The target is a universal stress protein from Halobacteriales, an order of salt-loving archaea, and the sequence used here may be a single domain of it. The binder is a nanobody.

The site combines strands, nearby helices and connecting loops, presenting exposed backbone, hydrophobic side chains and several arginines. All structures and binding effects described here are computed, and none has been measured.

Target sequence: MKLLVGIDRSNRTKAVLETAIERATAMGDEITVAVVETDNGPPTDLLEQEVREFFSERSVDVSIRSLTGHAGSQLVELAEREEFDRVIIDGGRRSPLGKIQLADIAEFVLLNATMTVTLVR

Starting nanobody: QVQLQESGGGLVQPGGSLRLSCAASGLIFSDYLFGWFRQAPGKEREFVAMIIVADGSTDYADSVKGRFTISRDNGKNTVYLQMDSLKPEDTAVYYCAAREVELSPNTIDIVGTSWGQGTQVTVSS

In silico complex, binder last:
Amino acid sequence: MKLLVGIDRSNRTKAVLETAIERATAMGDEITVAVVETDNGPPTDLLEQEVREFFSERSVDVSIRSLTGHAGSQLVELAEREEFDRVIIDGGRRSPLGKIQLADIAEFVLLNATMTVTLVR
Amino acid sequence: QVQLQESGGGLVQPGGSLRLSCAASGLIFSDYLFGWFRQAPGKEREFVAMIIVADGSTDYADSVKGRFTISRDNGKNTVYLQMDSLKPEDTAVYYCAAREVELSPNTIDIVGTSWGQGTQVTVSS
């Protein structure tokens, strides 16, 4: 399988990437990471460096992309164009009432993606 | 095989209310999330609201927050969209969609998509 991992937040990068590796290890899947620019997120250069360090520490091969523009639409377009089987992204935060509160990028991806979407909690 | 039937559309004056229903069959209702989407002529389909049946979590497009409420009735395998304070720009065909939700300790997997046929909502004076 081909896995596309969307990264838009520094504080969630480790959790999302760990989830991607856990799934890929079981099935021998290919991992591509897309670092995605958002209005309130860190610079993509910083996120890309974190991703490279994460995979280097684990001796795991990875392809890394940088996406600019509308974050969710660029991620879905990439996933469809290159026929990824699964998109893995941060699912956002739980509300004070314990309900799931979706991140903005997750909402767009859920709405528009045709493949399986994995939301990391 | 999942089947979705929307109902409750119609013609309403600005400021009026409608309640849409999406009756689902061929599924285990609690395993699904449902979304309402709408498409006006010549425009792209847009997200309106969603609900995760298992825990009742909801989310809304900014354009409808405070005016629309999504809800569910587990006994009837039905999702509702209560639309209040309707505006002419709410005029569209409204579609129900369902995706299977697979919960795990650390993840939520969203698999497949089923669509209803749509119901027309027209807001006009």

Residues are numbered sequentially along each chain, without an antibody numbering scheme. Each design is built on, and compared with, the current lead, which at first is the starting nanobody.

## Design 1: T107G

T107G, in CDR3, gives a nanobody that is predicted to bind more weakly. The binder's Thr107 rests against target Thr118, within a stretch that pairs with the target's backbone. The glycine variant cannot be placed reliably, so its contacts are unknown. Threonine favors an extended chain, and glycine may sacrifice both that preference and the packing.

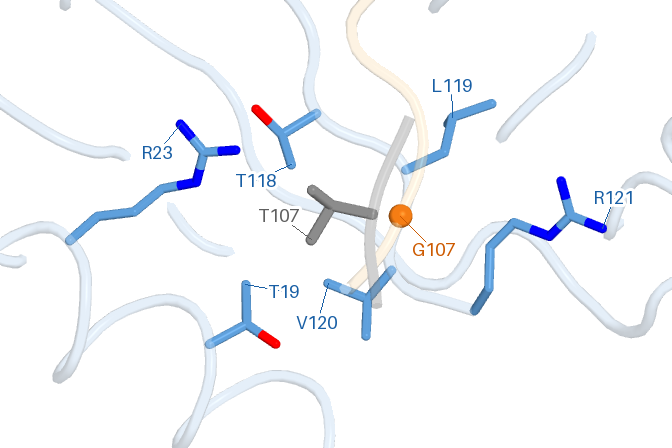
T107G near target Arg23, Thr118 and Val120, with the old side chain gray, the new one orange and target residues blue. Dashes in these pictures mark polar contacts in a single prediction; the text goes by what most predictions agree on, which may be fewer bonds.

## Design 2: T58Y

With T58Y in CDR2, predicted binding is about the same. Neither threonine nor tyrosine makes a lasting contact here, although the binder's Ile110 picks up packing against target Leu119. A larger side chain probably offers little when it has no partner. The starting nanobody remains the current lead.

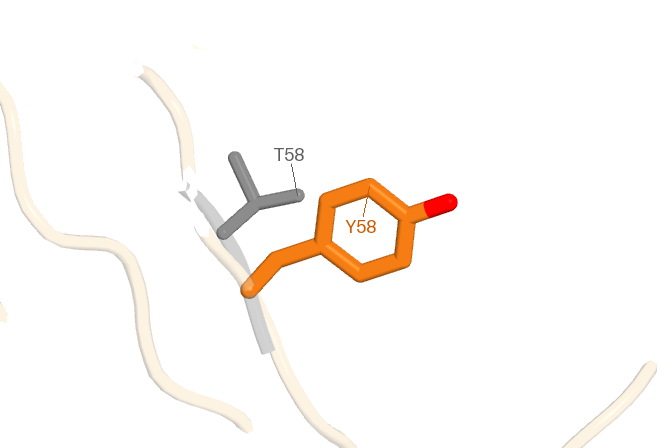
T58Y, with no target residue near enough to be drawn.

## Design 3: I52F, I108W and I110T

The combination of I52F, I108W and I110T is predicted to bind much more weakly. In the current lead, Ile52 only grazes target Ile100, but the other two isoleucines are closely engaged. Binder Ile108 lies against target Ile100 and Arg121 and pairs with the backbone of Leu119. Binder Ile110 meets target Leu110 and pairs with the backbone of Val117.

The variant yields no trustworthy model of the complex. Tryptophan may be too bulky and threonine too polar for this strand pairing, but the three effects cannot be separated.

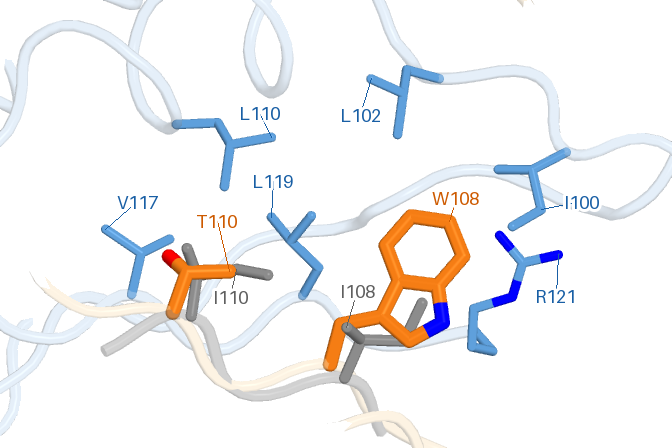
I108W and I110T among target Ile100, Leu110, Val117, Leu119 and Arg121.

## Design 4: R99F and S104G

R99F and S104G, both in CDR3, give a design predicted to bind more tightly. The binder's Arg99 hydrogen-bonds to the backbone of target Leu110 and Met115, whereas Phe99 packs against Leu110. Binder position 104 bonds to target Arg121 through its backbone, which glycine still does.

Elsewhere, binder Arg45 gains a contact with target Leu111 as binder Phe47 loses one. The binder's Ser57 also bonds to the backbone of target Gly98, and its Asp59 touches target Gln101. An aromatic ring plausibly suits the leucine surface better than a charged group, though neither substitution is tested alone. This design becomes the current lead.

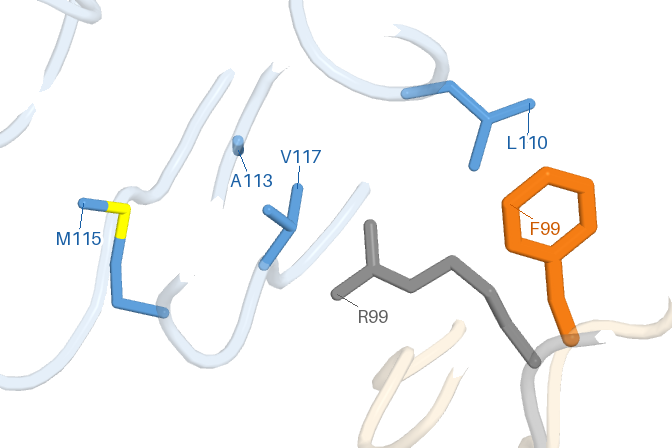
R99F beside target Leu110, Ala113, Met115 and Val117.

## Design 5: N106D

N106D leaves predicted binding essentially unchanged. Asparagine and aspartate make the same backbone-to-backbone hydrogen bond with target Arg121, while binder Gly104 loses its bond to that residue. The new charge forms no salt bridge, a reminder that an acid near an arginine need not pair with it. The current lead stays.

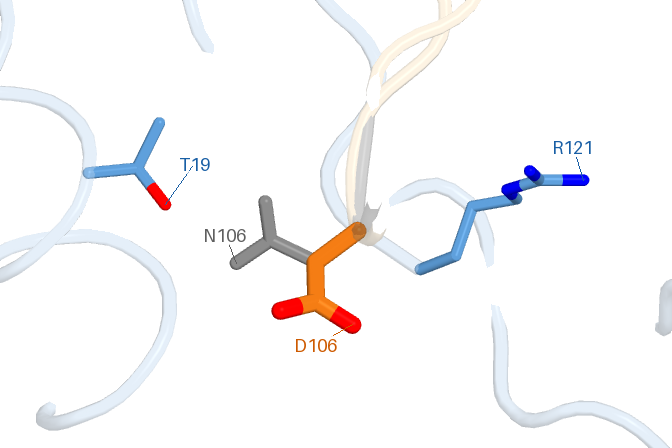
N106D with target Thr19 and Arg121.

## Design 6: D59Y, I108Y and D109E

Carrying D59Y, I108Y and D109E, the nanobody is predicted to bind more weakly. Its Tyr59 removes a negative charge near target Glu107, but gives up the contact with target Gln101 and the hydrogen bond to the Leu102 backbone. Its Tyr108 keeps the backbone pairing and adds packing against target Leu119.

The binder's Asp109 forms salt bridges with both Arg23 and Arg86 of the target, and the longer glutamate keeps only the one to Arg86. Other hydrogen bonds rearrange, appearing at target Thr19 and Arg121 and disappearing at Gly98 and Arg23. The polar losses may outweigh the gains.

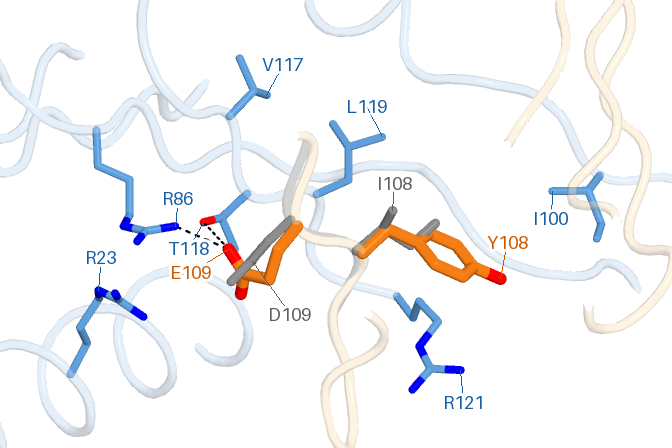
I108Y and D109E with target Arg23, Arg86, Thr118, Leu119 and Arg121.

## Design 7: S57H

The S57H variant is predicted to bind about as tightly as the current lead. Histidine, like serine, hydrogen-bonds to the backbone of target Gly98 and touches Ile100, though the contact with target Lys99 goes. This CDR2 position seems to accept either polar residue, and serine is retained.

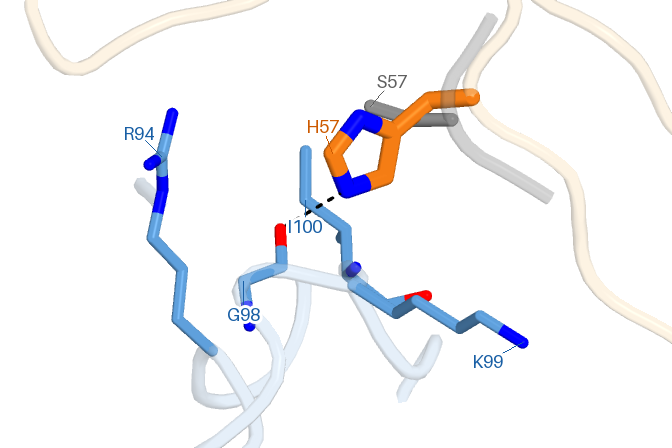
S57H beside target Gly98, Lys99 and Ile100.

## Design 8: G104Q and V111N

Together, G104Q and V111N make no appreciable difference to predicted binding. Binder Gln104 preserves the backbone hydrogen bond to target Arg121, and binder residue 111 only brushes target Thr116 as either valine or asparagine. These side chains appear to contribute little, and neither substitution is kept.

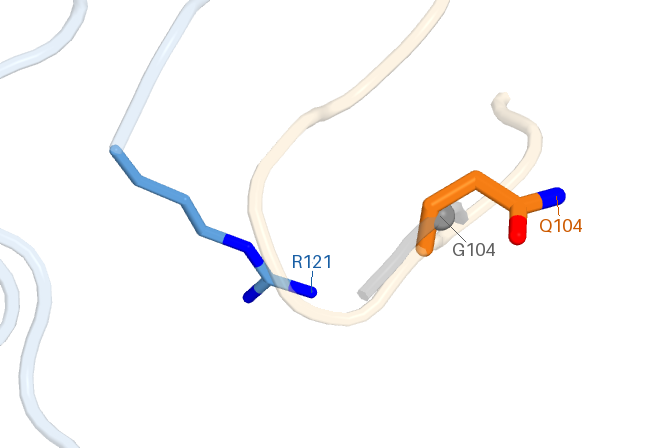
G104Q next to target Arg121.

## Design 9: T58D, D59E and F99R

A design with T58D, D59E and F99R is predicted to bind much more weakly. The binder's Asp58 gains a salt bridge with target Lys99. However, its Glu59 loses aspartate's contact with target Ile100 and bond to the Leu102 backbone, and its Ser57 lets go of target Gly98. Binder Arg99 trades packing against target Leu110 for its earlier hydrogen bonds.

One new salt bridge apparently cannot make up for a disturbed CDR2 and the missing aromatic ring.

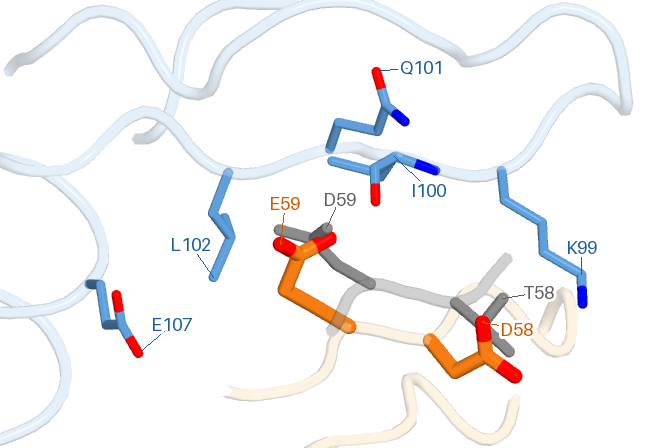
D59E and T58D with target Lys99, Ile100, Gln101, Leu102 and Glu107.

## Design 10: D55N and D59R

With D55N and D59R in CDR2, the nanobody is predicted to bind more weakly. Its Arg59 turns the like-charge encounter with target Glu107 into a salt bridge and keeps the bond to the Leu102 backbone, but no longer lies against target Ile100 or Gln101. Meanwhile, neutral Asn55 loses the binder's salt bridge to target Arg94.

Either loss could outweigh the new charge pair. Relieving an apparent repulsion can cost the other contacts a residue makes.

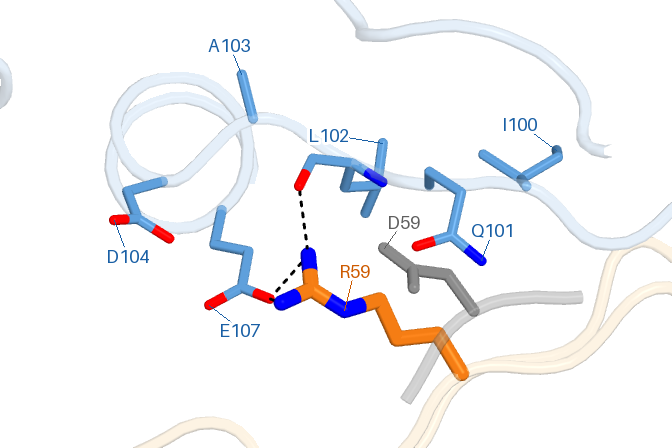
D59R near target Ile100, Gln101, Leu102 and Glu107.

## Design 11: I28T, F99R and G104S

I28T, F99R and G104S produce a design predicted to bind more weakly. Position 28 in CDR1 has no persistent target contact before or after, and the other two substitutions undo design 4. Binder Arg99 again bonds to the backbone of target Leu110 and Met115 in place of ring packing, while Ser104 keeps the binder's bond to target Arg121.

In CDR2, Ser57 shifts its hydrogen bond from target Gly98 to Ile100, and binder Asp59 loses its contact with target Gln101 and bond to Leu102. Since position 104 makes the same bond as serine, glycine or glutamine, losing Phe99 is the likeliest cause, though it is not isolated.

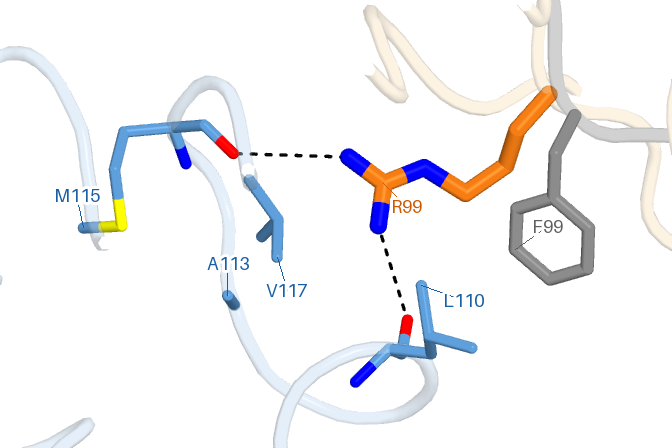
F99R beside target Leu110, Ala113, Met115 and Val117.

## Design 12: N106L, I108F and D109G

The CDR3 variant with N106L, I108F and D109G is predicted to bind much more weakly. In the current lead, Asn106 and Ile108 pair with the target's backbone, while binder Asp109 engages target Arg23, Arg86 and Thr118. No dependable binding arrangement emerges for the variant. Glycine cannot form those salt bridges and may loosen the strand, although the other substitutions could also contribute.

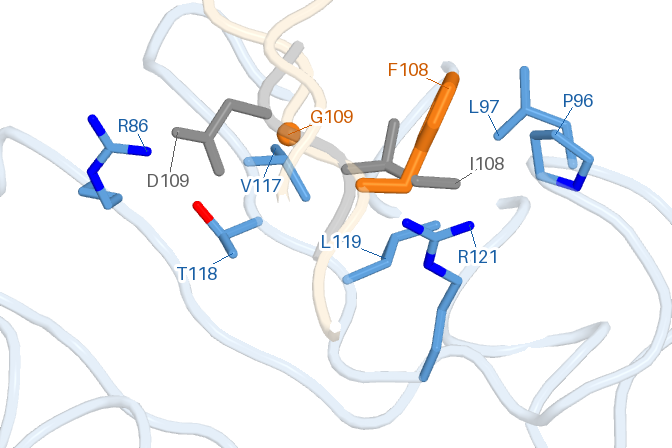
I108F and D109G with target Arg86, Thr118, Leu119 and Arg121.

## Design 13: T113R

With T113R alone, the nanobody is predicted to bind more tightly. Thr113 in CDR3 has no stable contact with the target. Arginine reaches the backbone of target Ala113 and Met115 and lies against Thr114, while binder Ser57 loses its bond to target Gly98.

Arginine's length and hydrogen-bond donors probably suit the exposed carbonyls of this target loop, with no acidic partner needed. The substitution is carried forward in the new current lead.

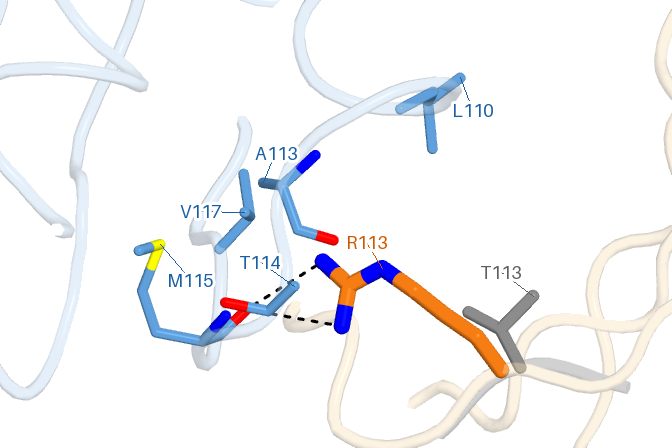
T113R alongside target Ala113, Thr114 and Met115.

## Design 14: D55E, N106D and V111I

Adding D55E, N106D and V111I gives a design predicted to bind more tightly. In the current lead, Asp55 forms salt bridges with target Arg94 and Arg121, and glutamate keeps only the latter. Binder Asp106 maintains the backbone pairing with target Arg121, and binder Ile111, like valine, hardly meets target Thr116.

These contacts do not explain the gain. All three substitutions pass into the current lead.

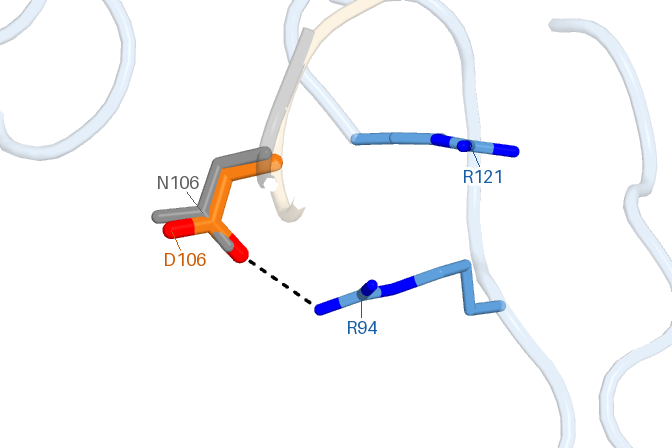
N106D with target Arg94 and Arg121.

## Design 15: E55D and D106N

After the reversions E55D and D106N, the nanobody is predicted to bind more weakly. Its Asp55 lacks glutamate's salt bridge to target Arg121 and only skims target Arg94, while the backbone bond at binder position 106 is unchanged.

Because the binder retains Ile111, the comparison supports a contribution from the Glu55 and Asp106 pair. N106D alone is neutral in design 5, which points toward Glu55, although that comparison uses an earlier lead. Both acids stay.

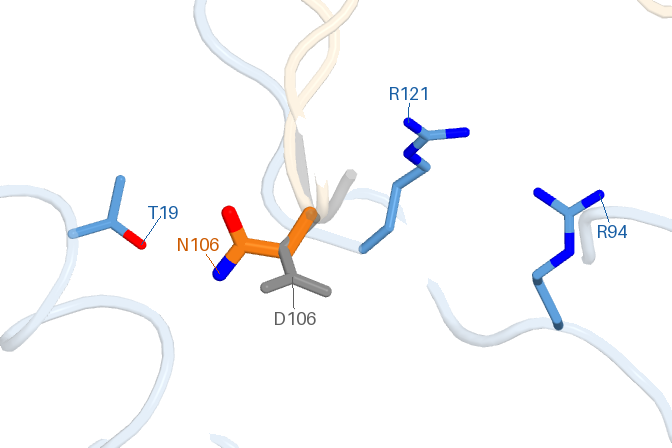
D106N near target Thr19, Arg94 and Arg121.

## Design 16: D59Y, D106W and I108M

The design combining D59Y, D106W and I108M is predicted to bind more weakly. Binder Tyr59 touches only target Ile100, giving up Gln101 and the bond to the Leu102 backbone. The binder's Trp106 and Met108 keep their backbone pairing, but methionine loses isoleucine's packing against target Arg121.

Binder Gly104 also loses its bond to that arginine, and binder Arg113 its contact with target Thr114. The strand pairing survives, so the cost probably lies in the contacts around it.

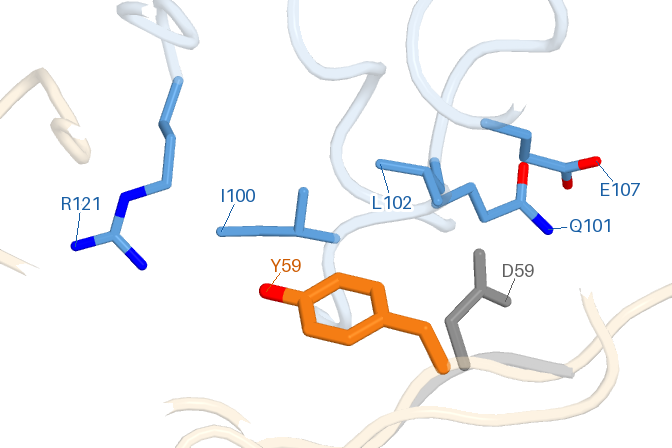
D59Y among target Ile100, Gln101, Leu102 and Glu107.

## The resulting nanobody

Design 14 is the best overall and is predicted to bind much more tightly than the starting nanobody. It carries D55E, R99F, S104G, N106D, V111I and T113R.

Final sequence: QVQLQESGGGLVQPGGSLRLSCAASGLIFSDYLFGWFRQAPGKEREFVAMIIVAEGSTDYADSVKGRFTISRDNGKNTVYLQMDSLKPEDTAVYYCAAFEVELGPDTIDIIGRSWGQGTQVTVSS

Its interface is modelled with confidence and includes the nanobody's framework: Phe37, Arg45 and Trp115 gather around target Leu111, and framework Phe47 rests on target Leu102 and Glu107.

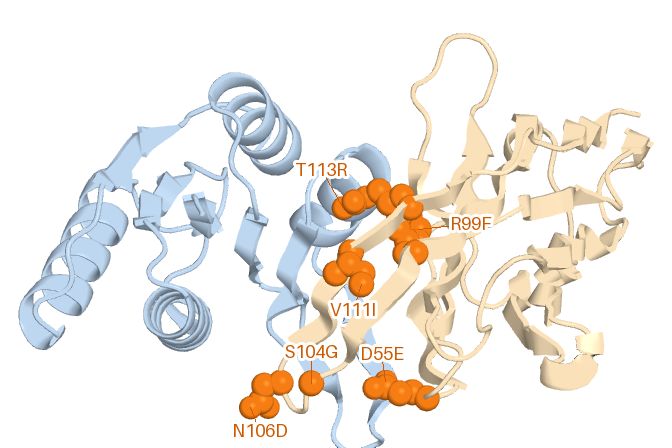
The whole final complex, with the target pale blue, the binder pale orange and side chains that differ from the start as orange spheres.

## What this target wants from a binder

The predictions favor a CDR3 that pairs with the backbone of target Val117, Leu119 and Arg121. The preferred binder residues along it are the β-branched Thr107, Ile108 and Ile110, with the short acid Asp109 bridging target Arg23 and Arg86. On either side, they favor an aromatic residue at binder position 99 against target Leu110, and an arginine at binder position 113 to reach the target's loop backbone. Of the gains, only that arginine's is isolated by a single substitution.

In CDR2, the models favor Glu55 facing target Arg121, and they favor keeping binder Asp59 despite its closeness to target Glu107. Binder positions 57, 58, 104, 106 and 111 each accept some change with little predicted effect.

The changes to avoid in the binder are glycine at 107 and, on the evidence of combined substitutions, aromatic residues or methionine at 108, threonine at 110, a return to arginine at 99, and replacement of Asp59 or Asp109. Designs that gain a salt bridge while giving up established packing and polar contacts are predicted to bind more weakly.